The target was a tail fiber assembly protein from Gammaproteobacteria, or possibly one domain of it.

Target sequence: MTILIVTEHGLVEEAWLEIRERRDVLIAKTDWIMMPDAPLNDEAKESYRIYRQALRDIPQKFSKVDDVVWPTEPGR

Starting nanobody, numbered sequentially along the chain: QVQLVESGGGLVQAGGSLRLSCAASGFTFSEAMLWWYRQAPGKEREWVAAIGSVLDITWYADSVKGRFTISRDNAKNTVYLQMNSLKPEDTAVYYCNVQDDTGPSGWKSYWGQGTQVTVSA

Folding the sequences together gives this model.
Amino acid sequence: MTILIVTEHGLVEEAWLEIRERRDVLIAKTDWIMMPDAPLNDEAKESYRIYRQALRDIPQKFSKVDDVVWPTEPGR
Amino acid sequence: QVQLVESGGGLVQAGGSLRLSCAASGFTFSEAMLWWYRQAPGKEREWVAAIGSVLDITWYADSVKGRFTISRDNAKNTVYLQMNSLKPEDTAVYYCNVQDDTGPSGWKSYWGQGTQVTVSA
Repeated sequence: MTILIVTEHGLVEEAWLEIRERRDVLIAKTDWIMMPDAPLNDEAKESYRIYRQALRDIPQKFSKVDDVVWPTEPGR
Repeated sequence: QVQLVESGGGLVQAGGSLRLSCAASGFTFSEAMLWWYRQAPGKEREWVAAIGSVLDITWYADSVKGRFTISRDNAKNTVYLQMNSLKPEDTAVYYCNVQDDTGPSGWKSYWGQGTQVTVSA
């Protein structure tokens, strides 16, 4: 159900702000794997790269907040 | 073509300060995680400081906490290392590094050529 109110842009924008904040937290949690001497092999690093890119793409892939499907973190 | 150019190194007396800069091009700077490493003569390269990709969260090696500050200026595509209360033990070549995970070719690591910091007693 889409909620329409006088300040529709503000409410829609607020919901997307929460999505973007969660995305940024999830990306930031994987920043340690970007360390140049991290102990991960190349396959694991590539799976994290794909995960991070899927997170970055969420605002472009989904038009509605309720449709967002979060990618699964590698190794989980 | 990724380029990283460090500058700001030099000779300084113990207790002094230096600010290192790393000018970057050829990648999406605002989304990159950026690192400072250093290598002293006869030692292995060691991590010094890092700044996060999306939230500018910073991390520091214990040996530099409270003395060094990493920061970035996305408008200038530049990462900085402010080094205060310098000690002779901080003498090293300082390198910046970027890990690029945004390109179609997968994970790439890029290093600058380094800048010499020498701290005299």

Every structure and effect described here was computed by prediction, and none was measured.

The L55R/Q99H edits seemed to hurt predicted binding. In the starting design, which served as the first baseline, L55 of CDR2 rested against target D24 and V25, while Q99 of CDR3 hydrogen-bonded to the backbone of target M34 and lay against P36. Arginine might have paired with target D24, but the variant could not be placed reliably, so the contacts offered no explanation.

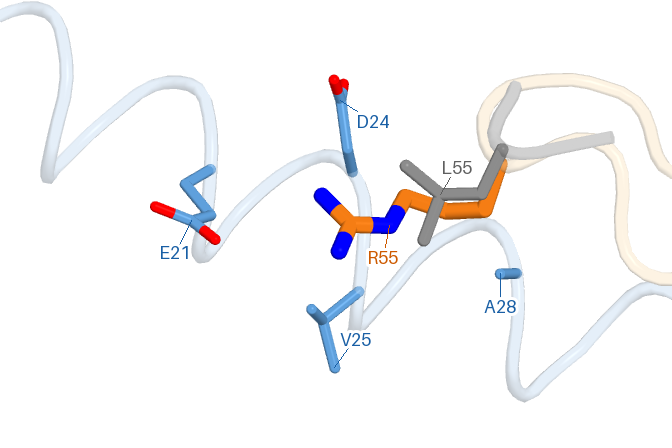
The L55R edit near target D24, V25 and A28, with the old side chain in gray, the new one in orange and target residues in blue. Throughout, dashed lines are the polar contacts of just the one model drawn; the text goes by what most predictions agree on, which may be fewer bonds.

With L55W/T102D, predicted binding fell sharply. Tryptophan may have been too bulky for the helical surface at target D24 and V25. Aspartate added a negative charge in CDR3, where T102 had only grazed target R56. No dependable complex emerged to test either change.

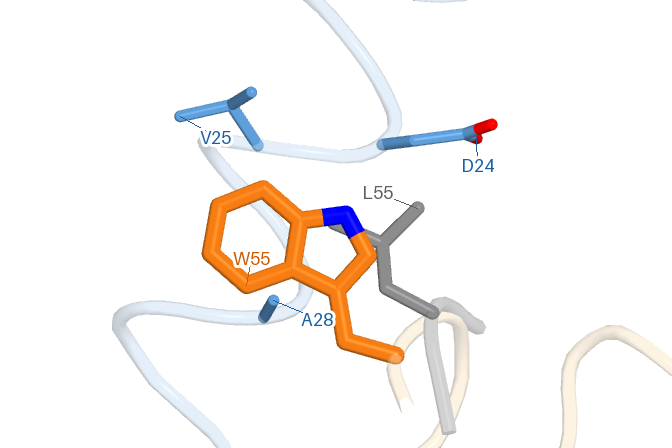
The L55W edit beside target D24, V25 and A28.

The S53T/I57T design roughly matched the baseline in predicted binding and was not kept. In CDR2, threonine retained the hydrogen bonds from S53 to target D31 and also pressed against that residue, suggesting room for a methyl group beside the hydroxyl. T57 gave up the faint contact of I57 with target A28. Elsewhere, binder W59 reached target M35 while binder Y37 left P36 and D37.

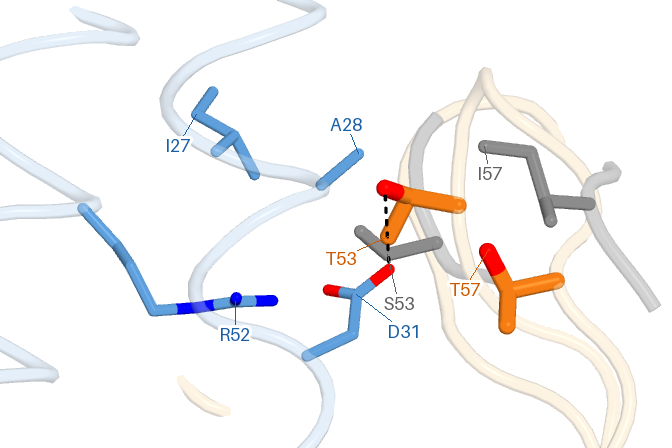
The S53T and I57T edits with target I27, A28, D31 and R52.

Once L55V/T102W was in the sequence, expected affinity was much lower. Valine shortened the side chain facing target D24 and V25, and tryptophan placed a large ring near target R56. Lost reach or crowding could have been responsible, but the binding geometry was too uncertain to tell.

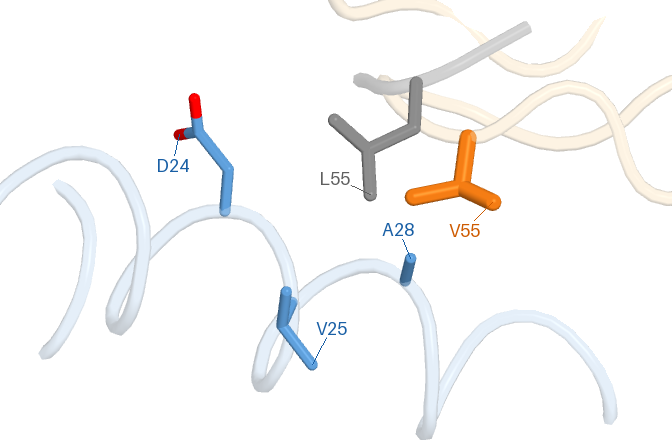
The L55V edit near target D24, V25 and A28.

The Q99P/G106D pair appeared to do considerable harm to modelled binding, and yielded no trustworthy arrangement. Proline restricts the backbone and lacks the side-chain amide that had bonded to target M34. Aspartate replaced a flexible CDR3 glycine at the fringe of target E46 and R49, where it could have met repulsion as well as attraction.

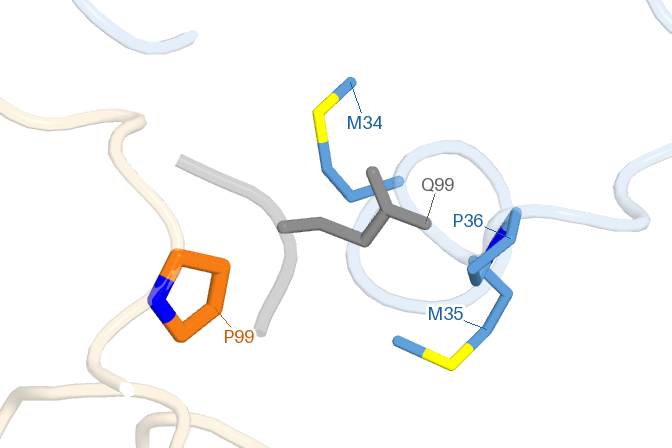
The Q99P edit beside target M34, M35 and P36.

Making G52H/L55V lowered predicted binding steeply, again without a well-defined complex. G52 of CDR2 had skimmed target D31, possibly leaving little space for a histidine ring. Both designs containing L55V had now fared badly, although each carried a second edit that could have been the cause.

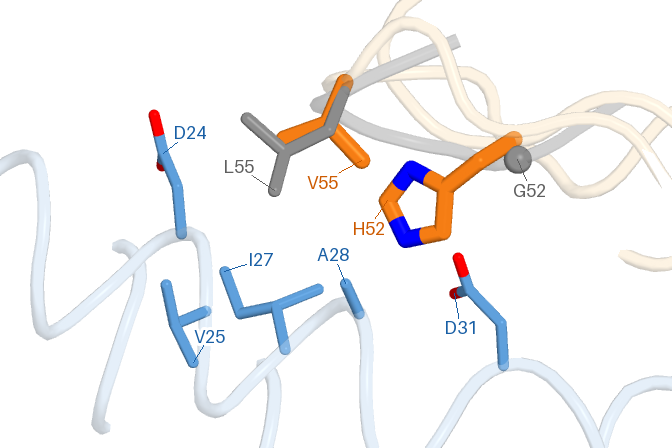
The L55V and G52H edits, laid onto the earlier design's pose, with target D24, V25, I27, A28 and D31.

The I57Y/Q99H design underperformed the baseline in predicted binding. Tyrosine made fuller contact with target A28 than isoleucine had. H99 lay against target M34 but lacked the glutamine's backbone hydrogen bond and its contact with P36, and binder Y37 and N97 also left P36. These losses plausibly outweighed the gains.

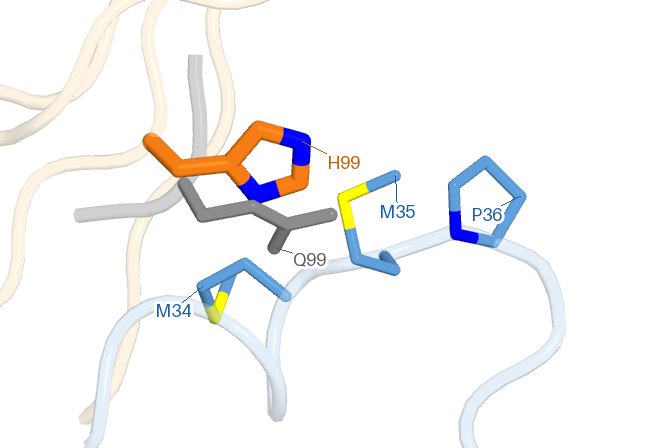
The Q99H edit with target M34, M35 and P36.

With L55I/W107F in place, expected affinity was higher, and this design became the baseline. I55 kept target D24 and V25 and added A28, suggesting that a differently branched side chain of leucine's size suited the helix. In CDR3, W107 had touched target M34 and K45; the smaller phenylalanine also reached I33 and R49, probably by fitting more closely among hydrophobic groups and the aliphatic stems of the basic residues. Binder E31 gained a salt bridge to target R56, and binder W59 and T102 settled against M35 and R56, respectively, while binder W35 and Y37 lost P36. The benefit could not be assigned to either edit alone.

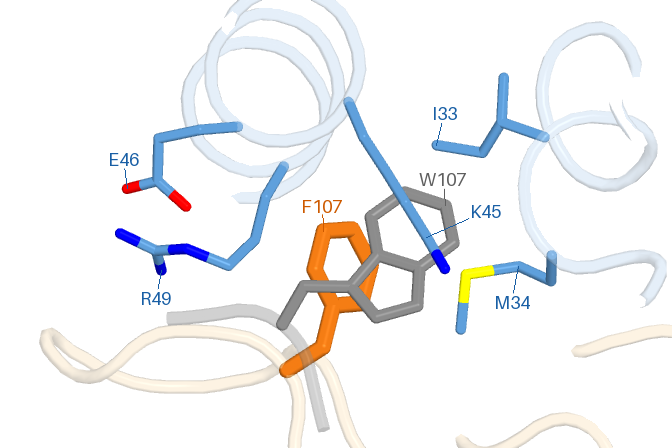
The W107F edit among target I33, M34, K45, E46 and R49.

The T102S/G106F edits seemed to weaken predicted binding. T102 now leaned on target R56, whereas serine, lacking the methyl group, only brushed R49, Q53 and R56. Phenylalanine engaged target E46 and R49 no better than glycine had. The salt bridge from binder E31 to R56 and the backbone hydrogen bond between binder S105 and R49 also disappeared, consistent with a looser hold on this helix.

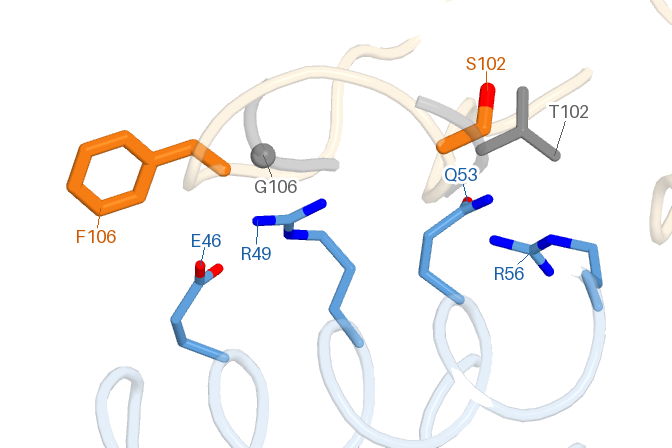
The G106F and T102S edits near target E46, R49, Q53 and R56.

When W59M/G106A was introduced, modelled binding dropped heavily. The broad ring of W59 in CDR2 had covered target D31 and M35, but the flexible methionine made no lasting contact. A106 remained marginal at target R49. Binder E31 and T102 lost their interactions with R56, and several binder residues moved onto P36, a shift that apparently did not compensate.

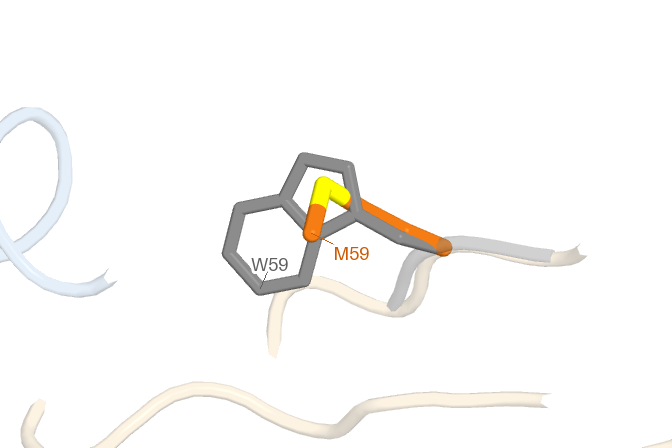
The W59M edit, with the old binder laid onto the new pose and no target residue close enough to be drawn.

The V54I/Q99N design fell far short of the baseline in the predictions. In CDR2, I54 touched target D24 and I27 just as valine had, and N99, like glutamine, met target M34. The edited residues' contacts therefore did not explain the decline. The losses lay elsewhere, including those of binder E31 with target R56, I55 with D24, and S105 with R49.

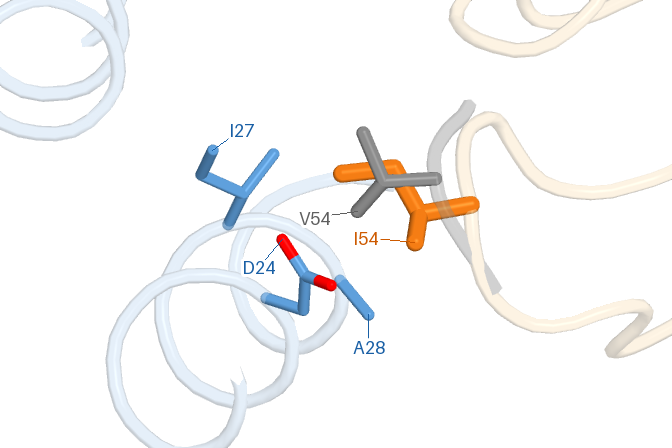
The V54I edit beside target D24, I27 and A28.

Once the binder carried D101Y/S105D, expected affinity was lower. D101 of CDR3 had formed salt bridges with target R52 and R56 while resting against M34 and R49. The neutral tyrosine held none of these, and D105 lost the serine's backbone hydrogen bond to R49. Binder D100 paired with target R52 instead, but this evidently did not make up for the losses.

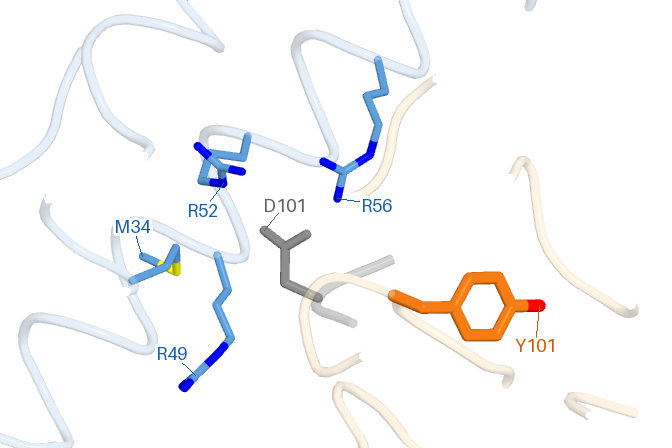
The D101Y edit with target M34, R49, R52 and R56.

The W35F/G103Q edits appeared to help predicted binding greatly, and this design became the baseline. F35 of CDR1 contacted target M34 and M35, as tryptophan had, and its smaller, wholly nonpolar ring may have fitted these methionines better. Q103 of CDR3 kept the glycine's backbone hydrogen bond to target R49 but not that to Q53. Binder W59 lost M35, and S105 lost its bond to R49. The contacts thus did not account for so large a gain, and neither edit was tested alone.

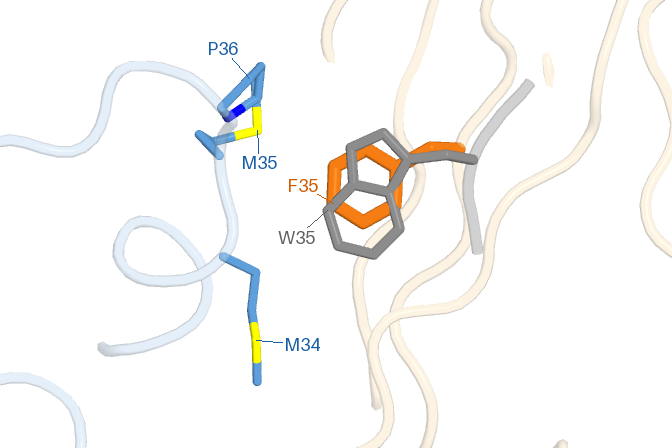
The W35F edit next to target M34, M35 and P36.

Introducing V54N/D101I sent predicted binding far down and left the binder without a credible placement. Asparagine put a polar amide where valine had met target D24 and I27. Isoleucine removed the charge that paired with target R52 and R56, echoing the decline seen in the D101Y design.

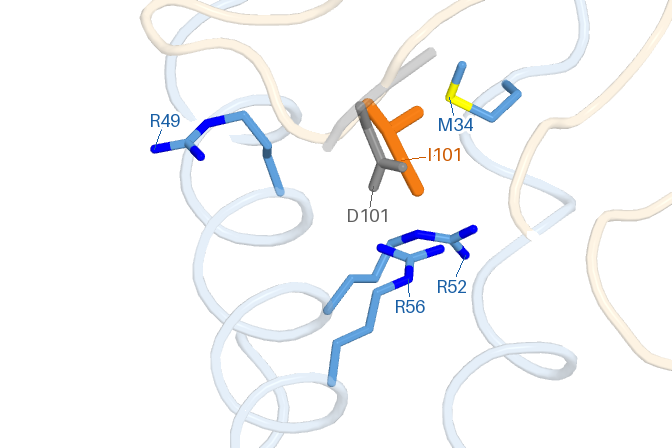
The D101I edit near target M34, R49, R52 and R56.

The D101E/G106T design stood about level with the baseline in modelled binding and was not adopted. Glutamate preserved the salt bridges to target R52 and R56 and the contact with M34, suggesting that charge mattered more here than length. T106 had no persistent target contact, so glycine was not indispensable. Binder Q99 regained its hydrogen bond to target M34, while binder E31 lost its salt bridge to R56.

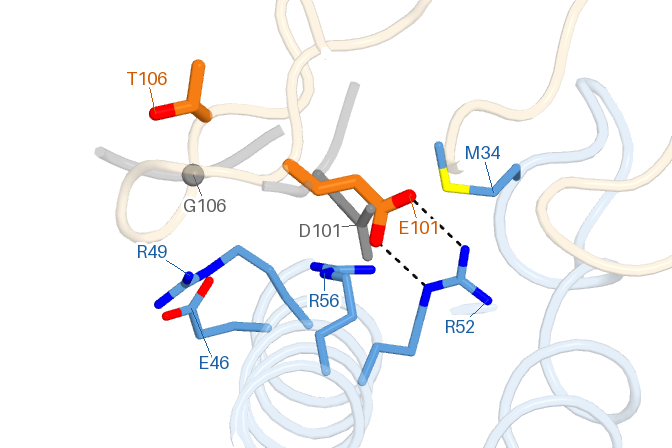
The D101E and G106T edits with target M34, E46, R49, R52 and R56.

With S53R/G106Y in the sequence, expected affinity was far lower, and no reliable complex was obtained. S53 had hydrogen-bonded to target D31 and R52, so a long, positive arginine may have crowded the site or been repelled by R52. Tyrosine also added bulk near target E46 and R49, leaving the cause unresolved.

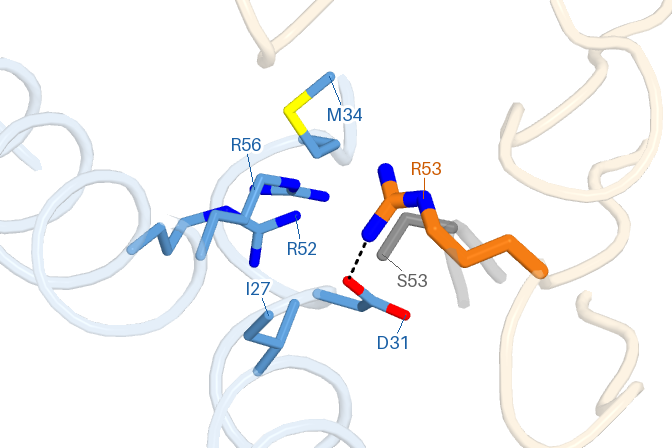
The S53R edit among target I27, D31, M34, R52 and R56.

The best design overall carried W35F/L55I/G103Q/W107F. It was predicted to bind far better than the starting nanobody, with moderate confidence in its interface.

Final sequence: QVQLVESGGGLVQAGGSLRLSCAASGFTFSEAMLFWYRQAPGKEREWVAAIGSVIDITWYADSVKGRFTISRDNAKNTVYLQMNSLKPEDTAVYYCNVQDDTQPSGFKSYWGQGTQVTVSA

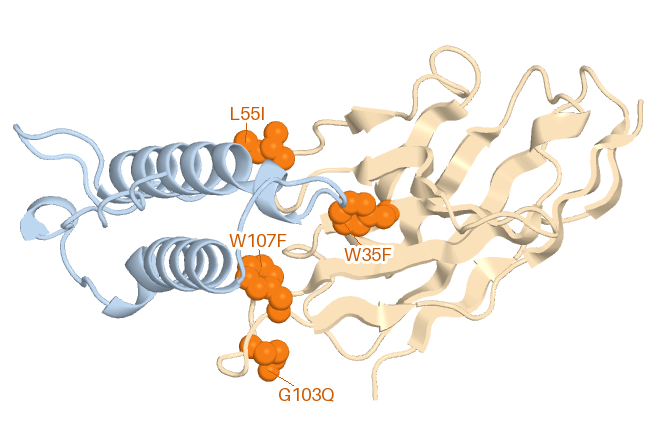
The whole final complex, with the target in pale blue, the binder in pale orange and the side chains that differ from the start as orange spheres.

Taken together, the predictions favored hydrophobic cover for target I33, M34 and M35, supplied by binder M33, F35, W47, A50 and F107, with phenylalanine rather than tryptophan at 35 and 107. The helix spanning target D24 to A28 was best served by compact aliphatic residues, V54 and I55. Target D31 suited a small hydroxyl residue, serine or threonine, at binder position 53. Target R52 and R56 called for aspartate or glutamate at 101, supported at R56 by binder E31 and T102, while the backbone of binder Q103 bonded to R49.

The predictions argued against removing the charge at binder position 101, replacing Q99 or W59, and putting large residues at 52, 53 or 106. Designs with arginine, tryptophan or valine at 55, or isoleucine or asparagine at 54, also fared poorly. Because every edit came with a partner, these preferences remained inferences from pairs.